# An antibody against an EthD family reductase

The surface we are looking at is part helix and part strand, with oily side chains lying near polar and charged ones. It belongs to our target, an EthD family reductase from Rhodococcus, possibly a single domain of that protein. The binder covering it is an antibody Fv.

The target sequence: MHTLMVLYGQPTDPDQFREYYQNTHLSIAHKLPGVRASRHSVNLAAAEGESPFIAVFEADFDSAEAMAEALSSPEGAEAVADLPNFATGGVQIVHFAAVVS

The starting heavy and light chains: VH: DVQLQESGPSLVKPSQTLSLTCSVTGDFITYQQWSWIRKFPGNRLEYMGYVGLFGKTYYNPSLKSRISITRDTSKNQYYLDLNSVTTEDTATYYCANPISDYWGQGTLVTVSA VL: DIVLTQSPATLSVTPGNSVSLSCRASQSVSHYLHWYQQKSHESPRLLIKYASERASGIPSRFRGRGRGTRFRLSINSVETEDFGMYFCQQSRSAVVTFGGGTKLEIK

A model of the two together, with the target as the first chain:
């Protein structure tokens, strides 16, 4: 199993971010092909103080190759092209092979 | 905002490699697809290929054996190498992310002896 | 590969009249069809993305419609600054392609 993770930095307008993400961006992200499971939150808490991130999205794929195919698909390109419309705090995109212990 | 600028030679001899650089300034550079597009005499556009997220590349099959697109994220640059050029490669070359409406000014490259 | 066929190749129009440009795909591209304008001595600019969404700063006289294999770009009341080349582009396939273009010229 391979997981794509997207972390969203604190935006200039958190209410606008949450509204746009939930009403517009999420439906775009859900079109990604090959996703086995996905999850998100728009209310991240830090261990202390304010979270450096407002939101997270994770998607699981059968393999790194399946993830790469999804990201290079038109659905993936649409999702990435949408980021500037709401992600004023920037994004960090990472991926990892999930190790269950 | 995002700005793109092509640089490189304007004249290349047949059989040589055409090498161009695109310098990018602005946000989201690492996450976007960065393309090379050329306009031939006669106003035809050809999508040559792109480099995208995690460095993945896609190339126009008609160019596949001759084209290489690479990037250097530390310099905010990406590159076109087109090998074994002929006079039919004479065109204006653009670096671009078309769907985000980011285009360089274009650079005319002439392939001539 | 997905072939995009634009028609007509050339369209002559008197300013103030309305026109419609056609783009046909050899197989379905869903809504992943985009329209660009290129005037003489300029870089292309995005007019319409995802079949019907106007890009930022594009006048409302430009309208896109279609889905699947048949798409149209309409220009109501053509203005003198609208003359130039128009291209459709699909992004449904990883092998991105442009149409052959329609030249919009003054009659």
């Amino acid at each position: 199993m391979h997981t794509l993770m997207v972390l969203y930095g604190q935006p200039t307008d958190p209410d606008q971010f949450r509204e746009y993400y939930q009403n517009t961006h999420l439906s775009i992200a859900h079109k990604l092909p090959g996703v086995r499971a996905s999850r998100h939150s728009v209310n991240l808490a830090a261990a202390e103080g304010e979270s450096p991130f407002i939101a997270v999205f994770e998607a699981d794929f059968d393999s790194a190759e399946a993830m790469a195919e999804a990201l290079s698909s038109p659905e993936g390109a649409e999702a990435v092209a949408d980021l500037p419309n709401f992600a004023t705090g920037g994004v960090q995109i990472v991926h990892f092979a999930a190790v269950v212990s | 905002d995002v700005q793109l600028q092509e640089s490189g030679p304007s004249l290349v001899k047949p059989s040589q490699t055409l090498s161009l650089t695109c310098s990018v300034t602005g946000d989201f550079i690492t996450y976007q697809q960065w393309s090379w597009i050329r306009k031939f005499p006669g106003n035809r556009l050809e999508y040559m290929g792109y480099v995208g997220l995690f460095g993945k590349t896609y190339y126009n099959p008609s160019l596949k054996s001759r084209i290489s697109i690479t990037r250097d994220t530390s310099k905010n640059q990406y590159y076109l190498d087109l090998n074994s050029v002929t006079t039919e490669d004479t065109a204006t070359y653009y670096c671009a992310n078309p769907i985000s409406d980011y285009w360089g000014q274009g650079t005319l490259v002439t392939v001539s002896a | 590969d997905i072939v995009l066929t634009q028609s007509p190749a050339t369209l002559s129009v008197t300013p103030g009249n309305s026109v419609s440009l056609s783009c046909r795909a050899s197989q379905s591209v869903s809504h992943y069809l985009h329209w660009y304008q290129q005037k003489s001595h300029e870089s292309p600019r995005l007019l319409i993305k995802y079949a019907s969404e106007r890009a930022s700063g594009i006048p409302s006289r430009f309208r896109g419609r279609g889905r699947g294999t048949r798409f149209r770009l309409s220009i109501n009341s053509v203005e003198t600054e609208d003359f130039g080349m128009y291209f459709c582009q699909q992004s449904r396939s990883a092998v991105v392609t442009f149409g052959g273009g329609t030249k919009l010229e003054i009659k």

Numbering runs sequentially along each chain, with no antibody scheme applied. Nothing here is measured: every structure is computed, and every effect on binding is a model's judgment of the interface.

At the outset, heavy Phe28 and Tyr31 lie against target Val91, heavy Leu53 and Phe54 meet target Leu71, and light Tyr32 and Tyr50 meet target Glu78. We compare each variant with the parent sequence, meaning the best design up to that point.

## The first and second heavy-chain loops

We begin with asparagine in place of heavy Gln32 and leucine in place of heavy Gln33. Predicted affinity is lower. Gln32 hydrogen-bonds to the backbone of target Val80, while the shorter asparagine touches that residue without making the bond. Leu33 sits more closely against target Ala77, and heavy Tyr50 gains a bond to the backbone of target Ser72. However, heavy Tyr58 lets go of Ser72, and light Tyr32 loses its bond to target Glu78. The lost hydrogen bonds may outweigh the gains, though we cannot blame either edit alone. We keep the parent sequence.

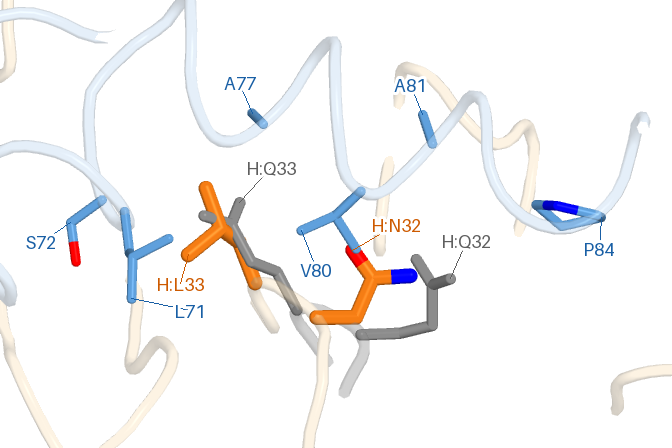
Asparagine in place of heavy Gln32 and leucine in place of heavy Gln33 near target Ala77 and Val80, with old side chains gray, new ones orange and target residues blue. The close-ups each come from a single predicted structure, whose polar contacts are dashed; the description keeps to bonds found in a majority of the models.

Next is isoleucine in place of heavy Leu53, and predicted affinity is essentially unchanged. Both side chains rest against target Leu71. They share a size and an oily character, so the position of the branch seems to matter little. Leucine stays.

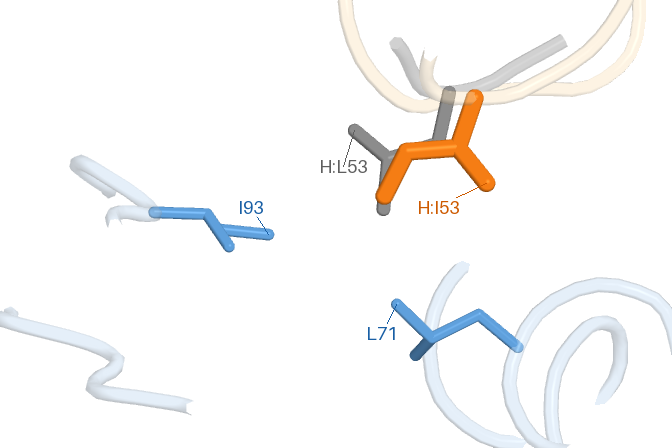
Isoleucine in place of heavy Leu53, with target Leu71 and Ile93.

## The first light-chain loop

With isoleucine in place of light Tyr32, the variant ranks far worse. The tyrosine lies along target Pro74, Glu75 and Glu78 and hydrogen-bonds to Glu78. Isoleucine has neither a flat ring nor a hydroxyl, which may be why the model can no longer place the antibody reliably. We discard the edit.

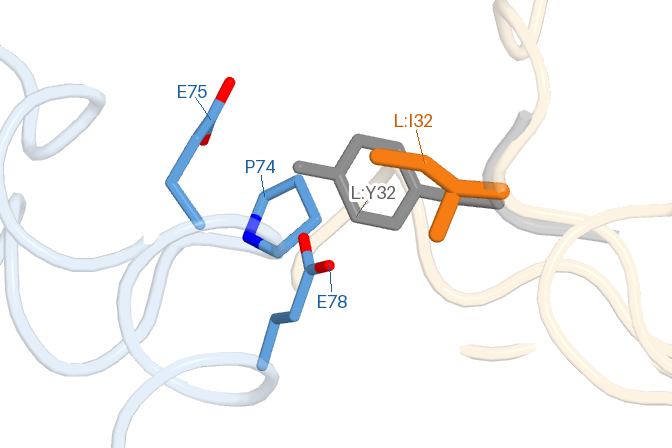
Isoleucine in place of light Tyr32, laid onto the parent's pose, with target Pro74, Glu75 and Glu78.

With arginine in place of light His31, predicted affinity increases. Histidine only grazes target Glu78, whereas the longer, positive arginine forms a salt bridge with it. That attraction appears to outweigh having the like charge of target Lys31 nearby. Elsewhere, heavy Leu53 gains contact with target Ile93, and heavy Phe54 with target Leu4. This variant becomes the parent sequence.

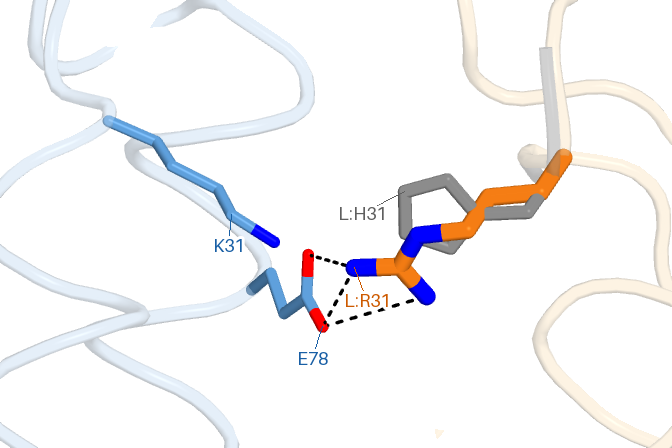
Arginine in place of light His31, with target Lys31 and Glu78.

## The second heavy-chain loop and its light-chain partners

Serine in place of heavy Phe54 is expected to hurt badly. In the parent, the ring nestles among target Leu4, Met67, Leu71, Ile93 and His95, a largely hydrophobic group. A small polar serine would leave that space unfilled, and the model finds no convincing arrangement for the complex. We keep phenylalanine.

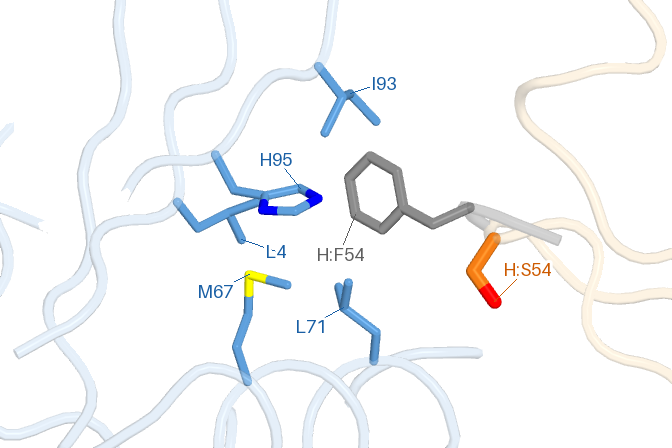
Serine in place of heavy Phe54, with target Leu4, Met67, Leu71, Ile93 and His95.

Histidine in place of heavy Phe54 makes the antibody much less likely to bind, by the model. Its position on the target is again uncertain. Histidine is aromatic, but smaller and more polar than phenylalanine. Taken with serine, it suggests that this spot needs nonpolar bulk and that a ring alone is not enough. Phe54 remains.

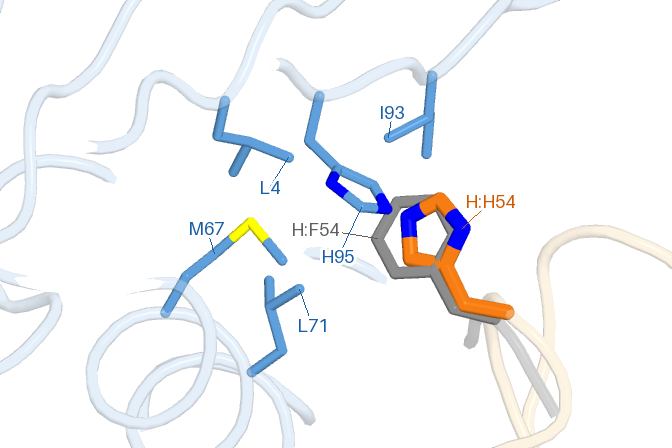
Histidine in place of heavy Phe54, laid onto the parent's pose, with target Leu4, Met67, Leu71, Ile93 and His95.

Now take tyrosine in place of heavy Leu53, with asparagine in place of light Tyr50. Predicted affinity drops sharply. In the parent, Leu53 touches target Leu71 and Ile93, and light Tyr50 leans on target Glu78. The variant has no dependable structure to inspect. A bulky tyrosine might crowd the first site, or asparagine might cover too little of the second. Neither edit goes forward.

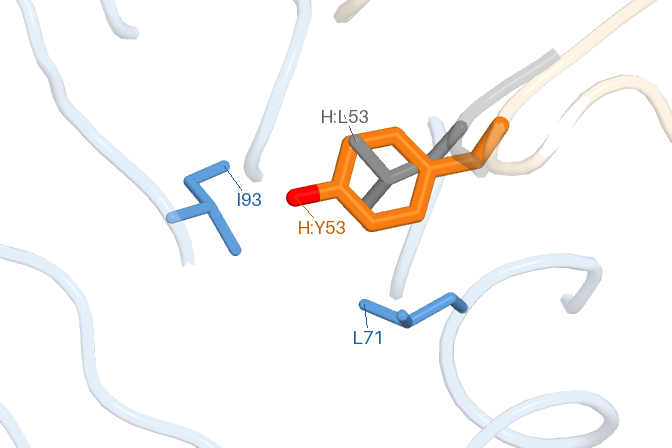
Tyrosine in place of heavy Leu53, with target Leu71 and Ile93.

The next variant has leucine in place of heavy Tyr58 and glutamate in place of light Arg31, and it ranks worse. Tyr58's hydrogen bond to target Ser72 and Arg31's salt bridge to target Glu78 both disappear, and neither replacement holds a steady contact. Leucine has no hydroxyl to offer, and glutamate would tend to repel Glu78. Heavy Gln32 also loses its bond to target Val80, and heavy Phe54 its contact with target Leu4. A new salt bridge from light Arg92 to target Glu75 apparently cannot compensate. The parent sequence stands.

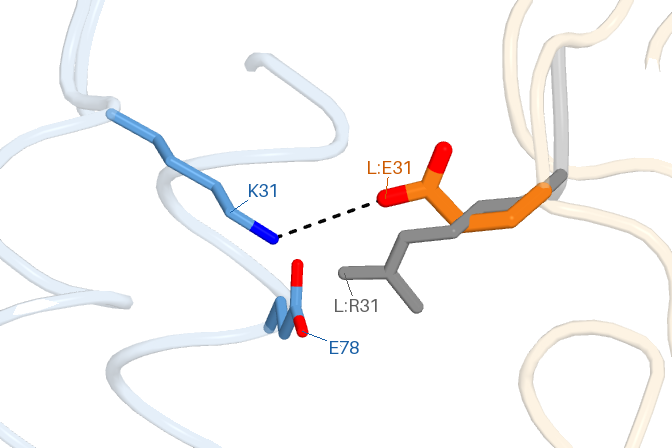
Glutamate in place of light Arg31, with target Lys31 and Glu78.

## The light chain around target Glu78

Glutamine in place of light Tyr32, together with leucine in place of light Tyr50, gives a much lower predicted affinity. Both rings contact target Glu78 in the parent, and Tyr32 also touches target Pro74. Glutamine could hydrogen-bond in principle, but neither replacement offers a broad, flat face. The model cannot settle on a placement, and we drop the pair.

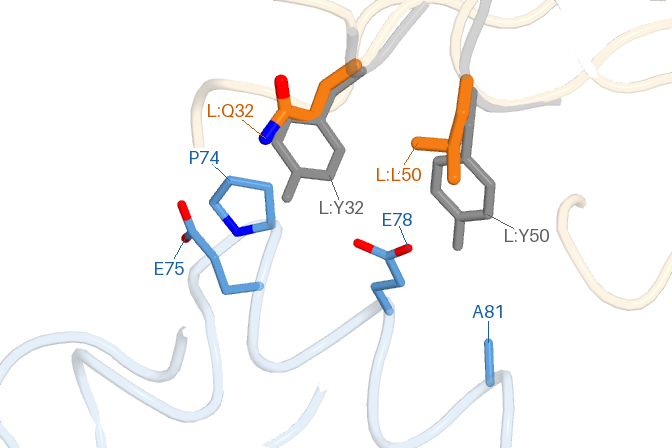
Glutamine in place of light Tyr32 and leucine in place of light Tyr50, laid onto the parent's pose, with target Pro74, Glu75, Glu78 and Ala81.

Tryptophan in place of light Tyr32, with isoleucine in place of light Tyr50, ranks far worse. Again no reliable complex emerges. Tryptophan keeps an aromatic face for target Pro74, but it is larger and lacks the hydroxyl that meets target Glu78. It may fit poorly, or losing Tyr50 may be the trouble. Both tyrosines stay.

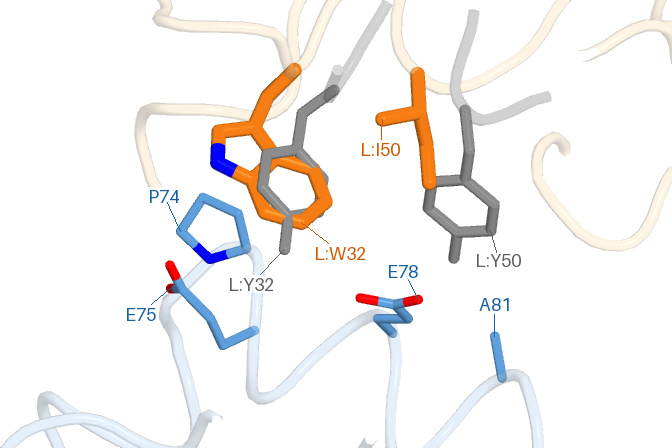
Tryptophan in place of light Tyr32 and isoleucine in place of light Tyr50, with target Pro74, Glu75, Glu78 and Ala81.

## The first and third loops

With arginine in place of heavy Tyr31 and serine in place of light Arg92, predicted affinity decreases steeply. Tyr31 covers target Val91 and Ile93 in the parent, while Arg92 just brushes target Pro74. The variant's placement is too uncertain for its contacts to tell us what happens, and we set it aside.

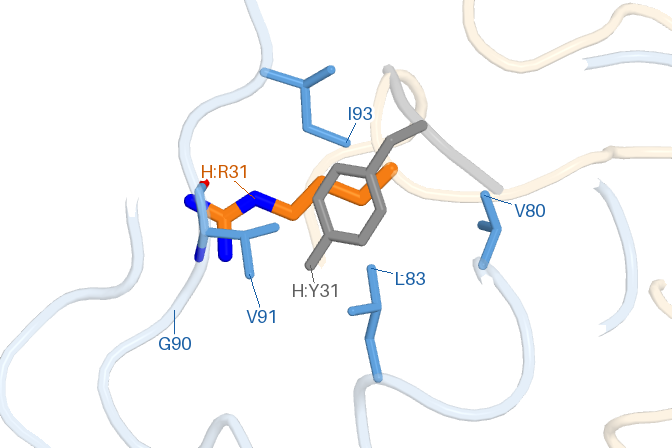
Arginine in place of heavy Tyr31, laid onto the parent's pose, with target Val80, Leu83, Gly90, Val91 and Ile93.

Arginine in place of heavy Gln33 and arginine in place of heavy Ser100 are together expected to help. Gln33 only skims target Leu71 and Ala77, and Ser100 has no lasting contact. Arg33 now hydrogen-bonds to the backbone of target Leu71 and Ser72 and lies against Ala77. Arg100 runs along target Ala81 and Pro84, bonding to the backbone of Ala81 and to target Asn85. Heavy Gln32 also gains contact with Pro84, although heavy Tyr58 loses its bond to target Ser72.

Notice that neither arginine makes a salt bridge. Their value seems to lie in reach and in donating hydrogen bonds, and we cannot divide the credit between them. Both enter the parent sequence.

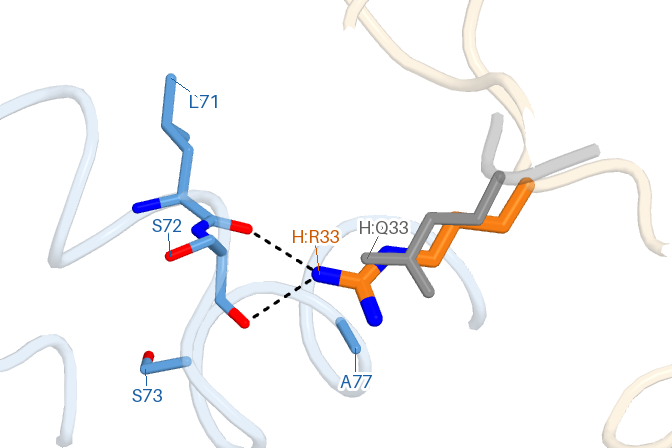
Arginine in place of heavy Gln33, with target Leu71, Ser72, Ser73 and Ala77.

## The aromatic residues of both chains

Valine in place of heavy Tyr50, alongside isoleucine in place of light Tyr32, leaves the antibody far less likely to bind, by the model. Heavy Tyr50 has no persistent target contact in this parent, while light Tyr32 lies against target Pro74 and Glu75. The variant cannot be placed with confidence. Isoleucine at light 32 has the same effect alone on the starting design, so it could account for this result. We keep neither edit.

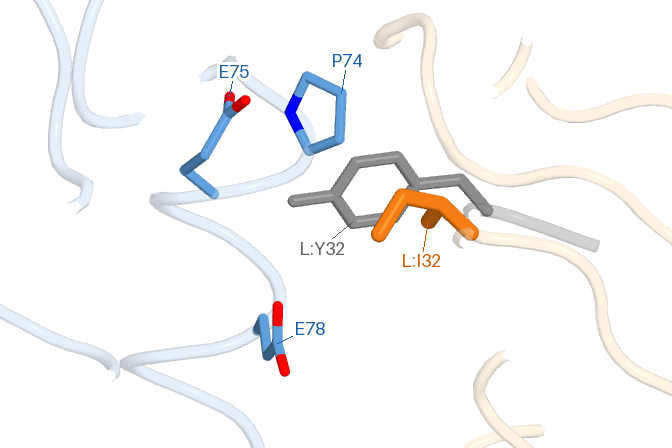
Isoleucine in place of light Tyr32, laid onto the parent's pose, with target Pro74, Glu75 and Glu78.

Arginine in place of heavy Tyr31, now on its own, ranks about the same. It trades contact with target Ile93 for target Gly90, keeps target Val91 and hydrogen-bonds to that residue's backbone. Heavy Leu53 exchanges target Leu71 and Ile93 for target Val80. Gains and losses seem to balance, so the parent is unchanged. The earlier steep fall with this edit may reflect the accompanying light Ser92, or a parent that lacked heavy Arg33 and Arg100.

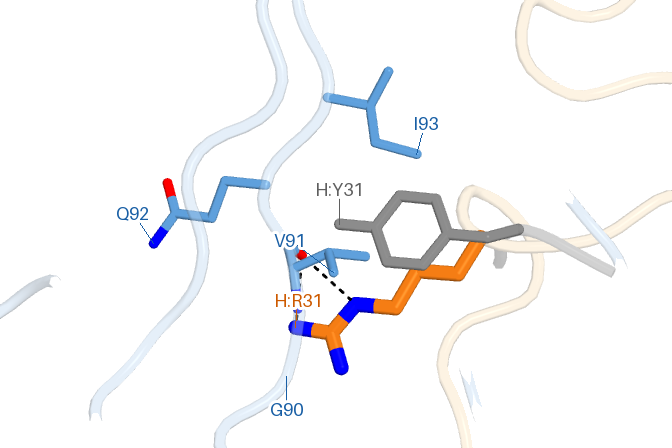
Arginine in place of heavy Tyr31, with target Gly90, Val91, Gln92 and Ile93.

For alanine in place of light Tyr32 plus isoleucine in place of light Tyr50, predicted affinity is much lower. Alanine is too short to cover target Pro74 and Glu75 as the tyrosine does, and the neighbouring ring against target Glu78 goes too. The model offers no trustworthy placement, as with every replacement of light Tyr32 we have seen. The parent sequence stays.

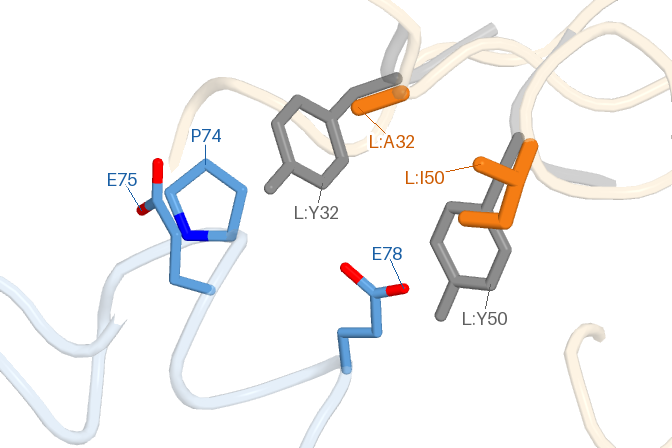
Alanine in place of light Tyr32 and isoleucine in place of light Tyr50, laid onto the parent's pose, with target Pro74, Glu75 and Glu78.

With isoleucine in place of heavy Tyr31 and aspartate in place of light Arg92, predicted affinity is higher. Ile31 keeps a hydrophobic contact with target Ile93 but gives up target Val91. Arg92 has only glancing contact with target Pro74 and Glu75, and Asp92 merely grazes Pro74. These contacts do not explain the gain, and neither edit is tested alone. We carry both forward.

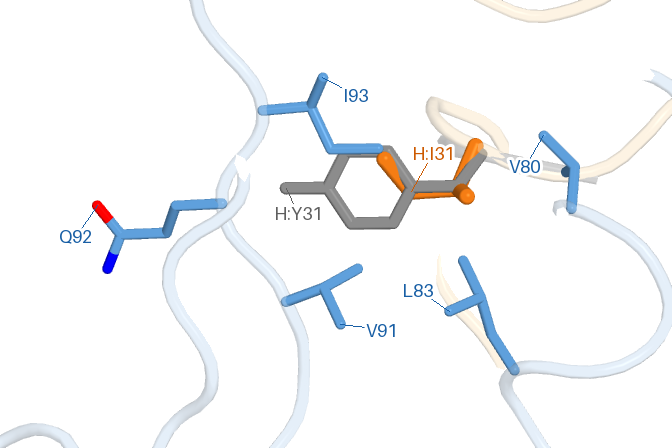
Isoleucine in place of heavy Tyr31, with target Val80, Leu83, Val91, Gln92 and Ile93.

## What this surface asks of a binder

That variant is the best overall. It carries heavy Ile31, Arg33 and Arg100, with light Arg31 and Asp92. It ranks far better than the starting design, and the model is confident in its interface.

The final sequences: VH: DVQLQESGPSLVKPSQTLSLTCSVTGDFITIQRWSWIRKFPGNRLEYMGYVGLFGKTYYNPSLKSRISITRDTSKNQYYLDLNSVTTEDTATYYCANPIRDYWGQGTLVTVSA VL: DIVLTQSPATLSVTPGNSVSLSCRASQSVSRYLHWYQQKSHESPRLLIKYASERASGIPSRFRGRGRGTRFRLSINSVETEDFGMYFCQQSDSAVVTFGGGTKLEIK

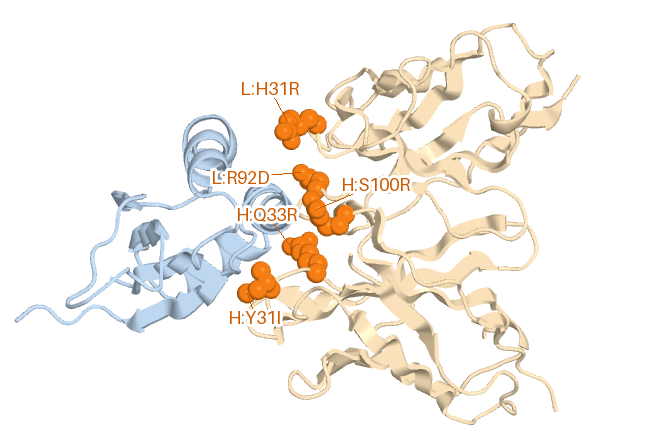
The whole final complex, with the target pale blue, the binder pale orange and the side chains that differ from the start as orange spheres.

On the hydrophobic side, the predictions favor a large nonpolar ring at heavy 54, among target Leu4, Leu71, Ile93 and His95. Beside it, heavy 53 takes leucine or isoleucine about equally well. Heavy 31 is more permissive, accepting tyrosine, arginine or isoleucine in the right company.

Along the helical surface, they favor long hydrogen-bond donors: heavy Gln32 for the backbone of target Val80, heavy Arg33 for that of target Ser72, and heavy Arg100 for target Ala81 and Asn85. Around target Glu78, they favor a positive side chain at light 31 and tyrosine at light 32, which also covers target Pro74. Light Tyr50 looks worth keeping, though it is never changed alone.

Above all, the predictions argue against a small or polar residue at heavy 54 and against replacing light Tyr32. More tentatively, since those edits come in pairs, they discourage shortening heavy Gln32 or putting a negative charge at light 31.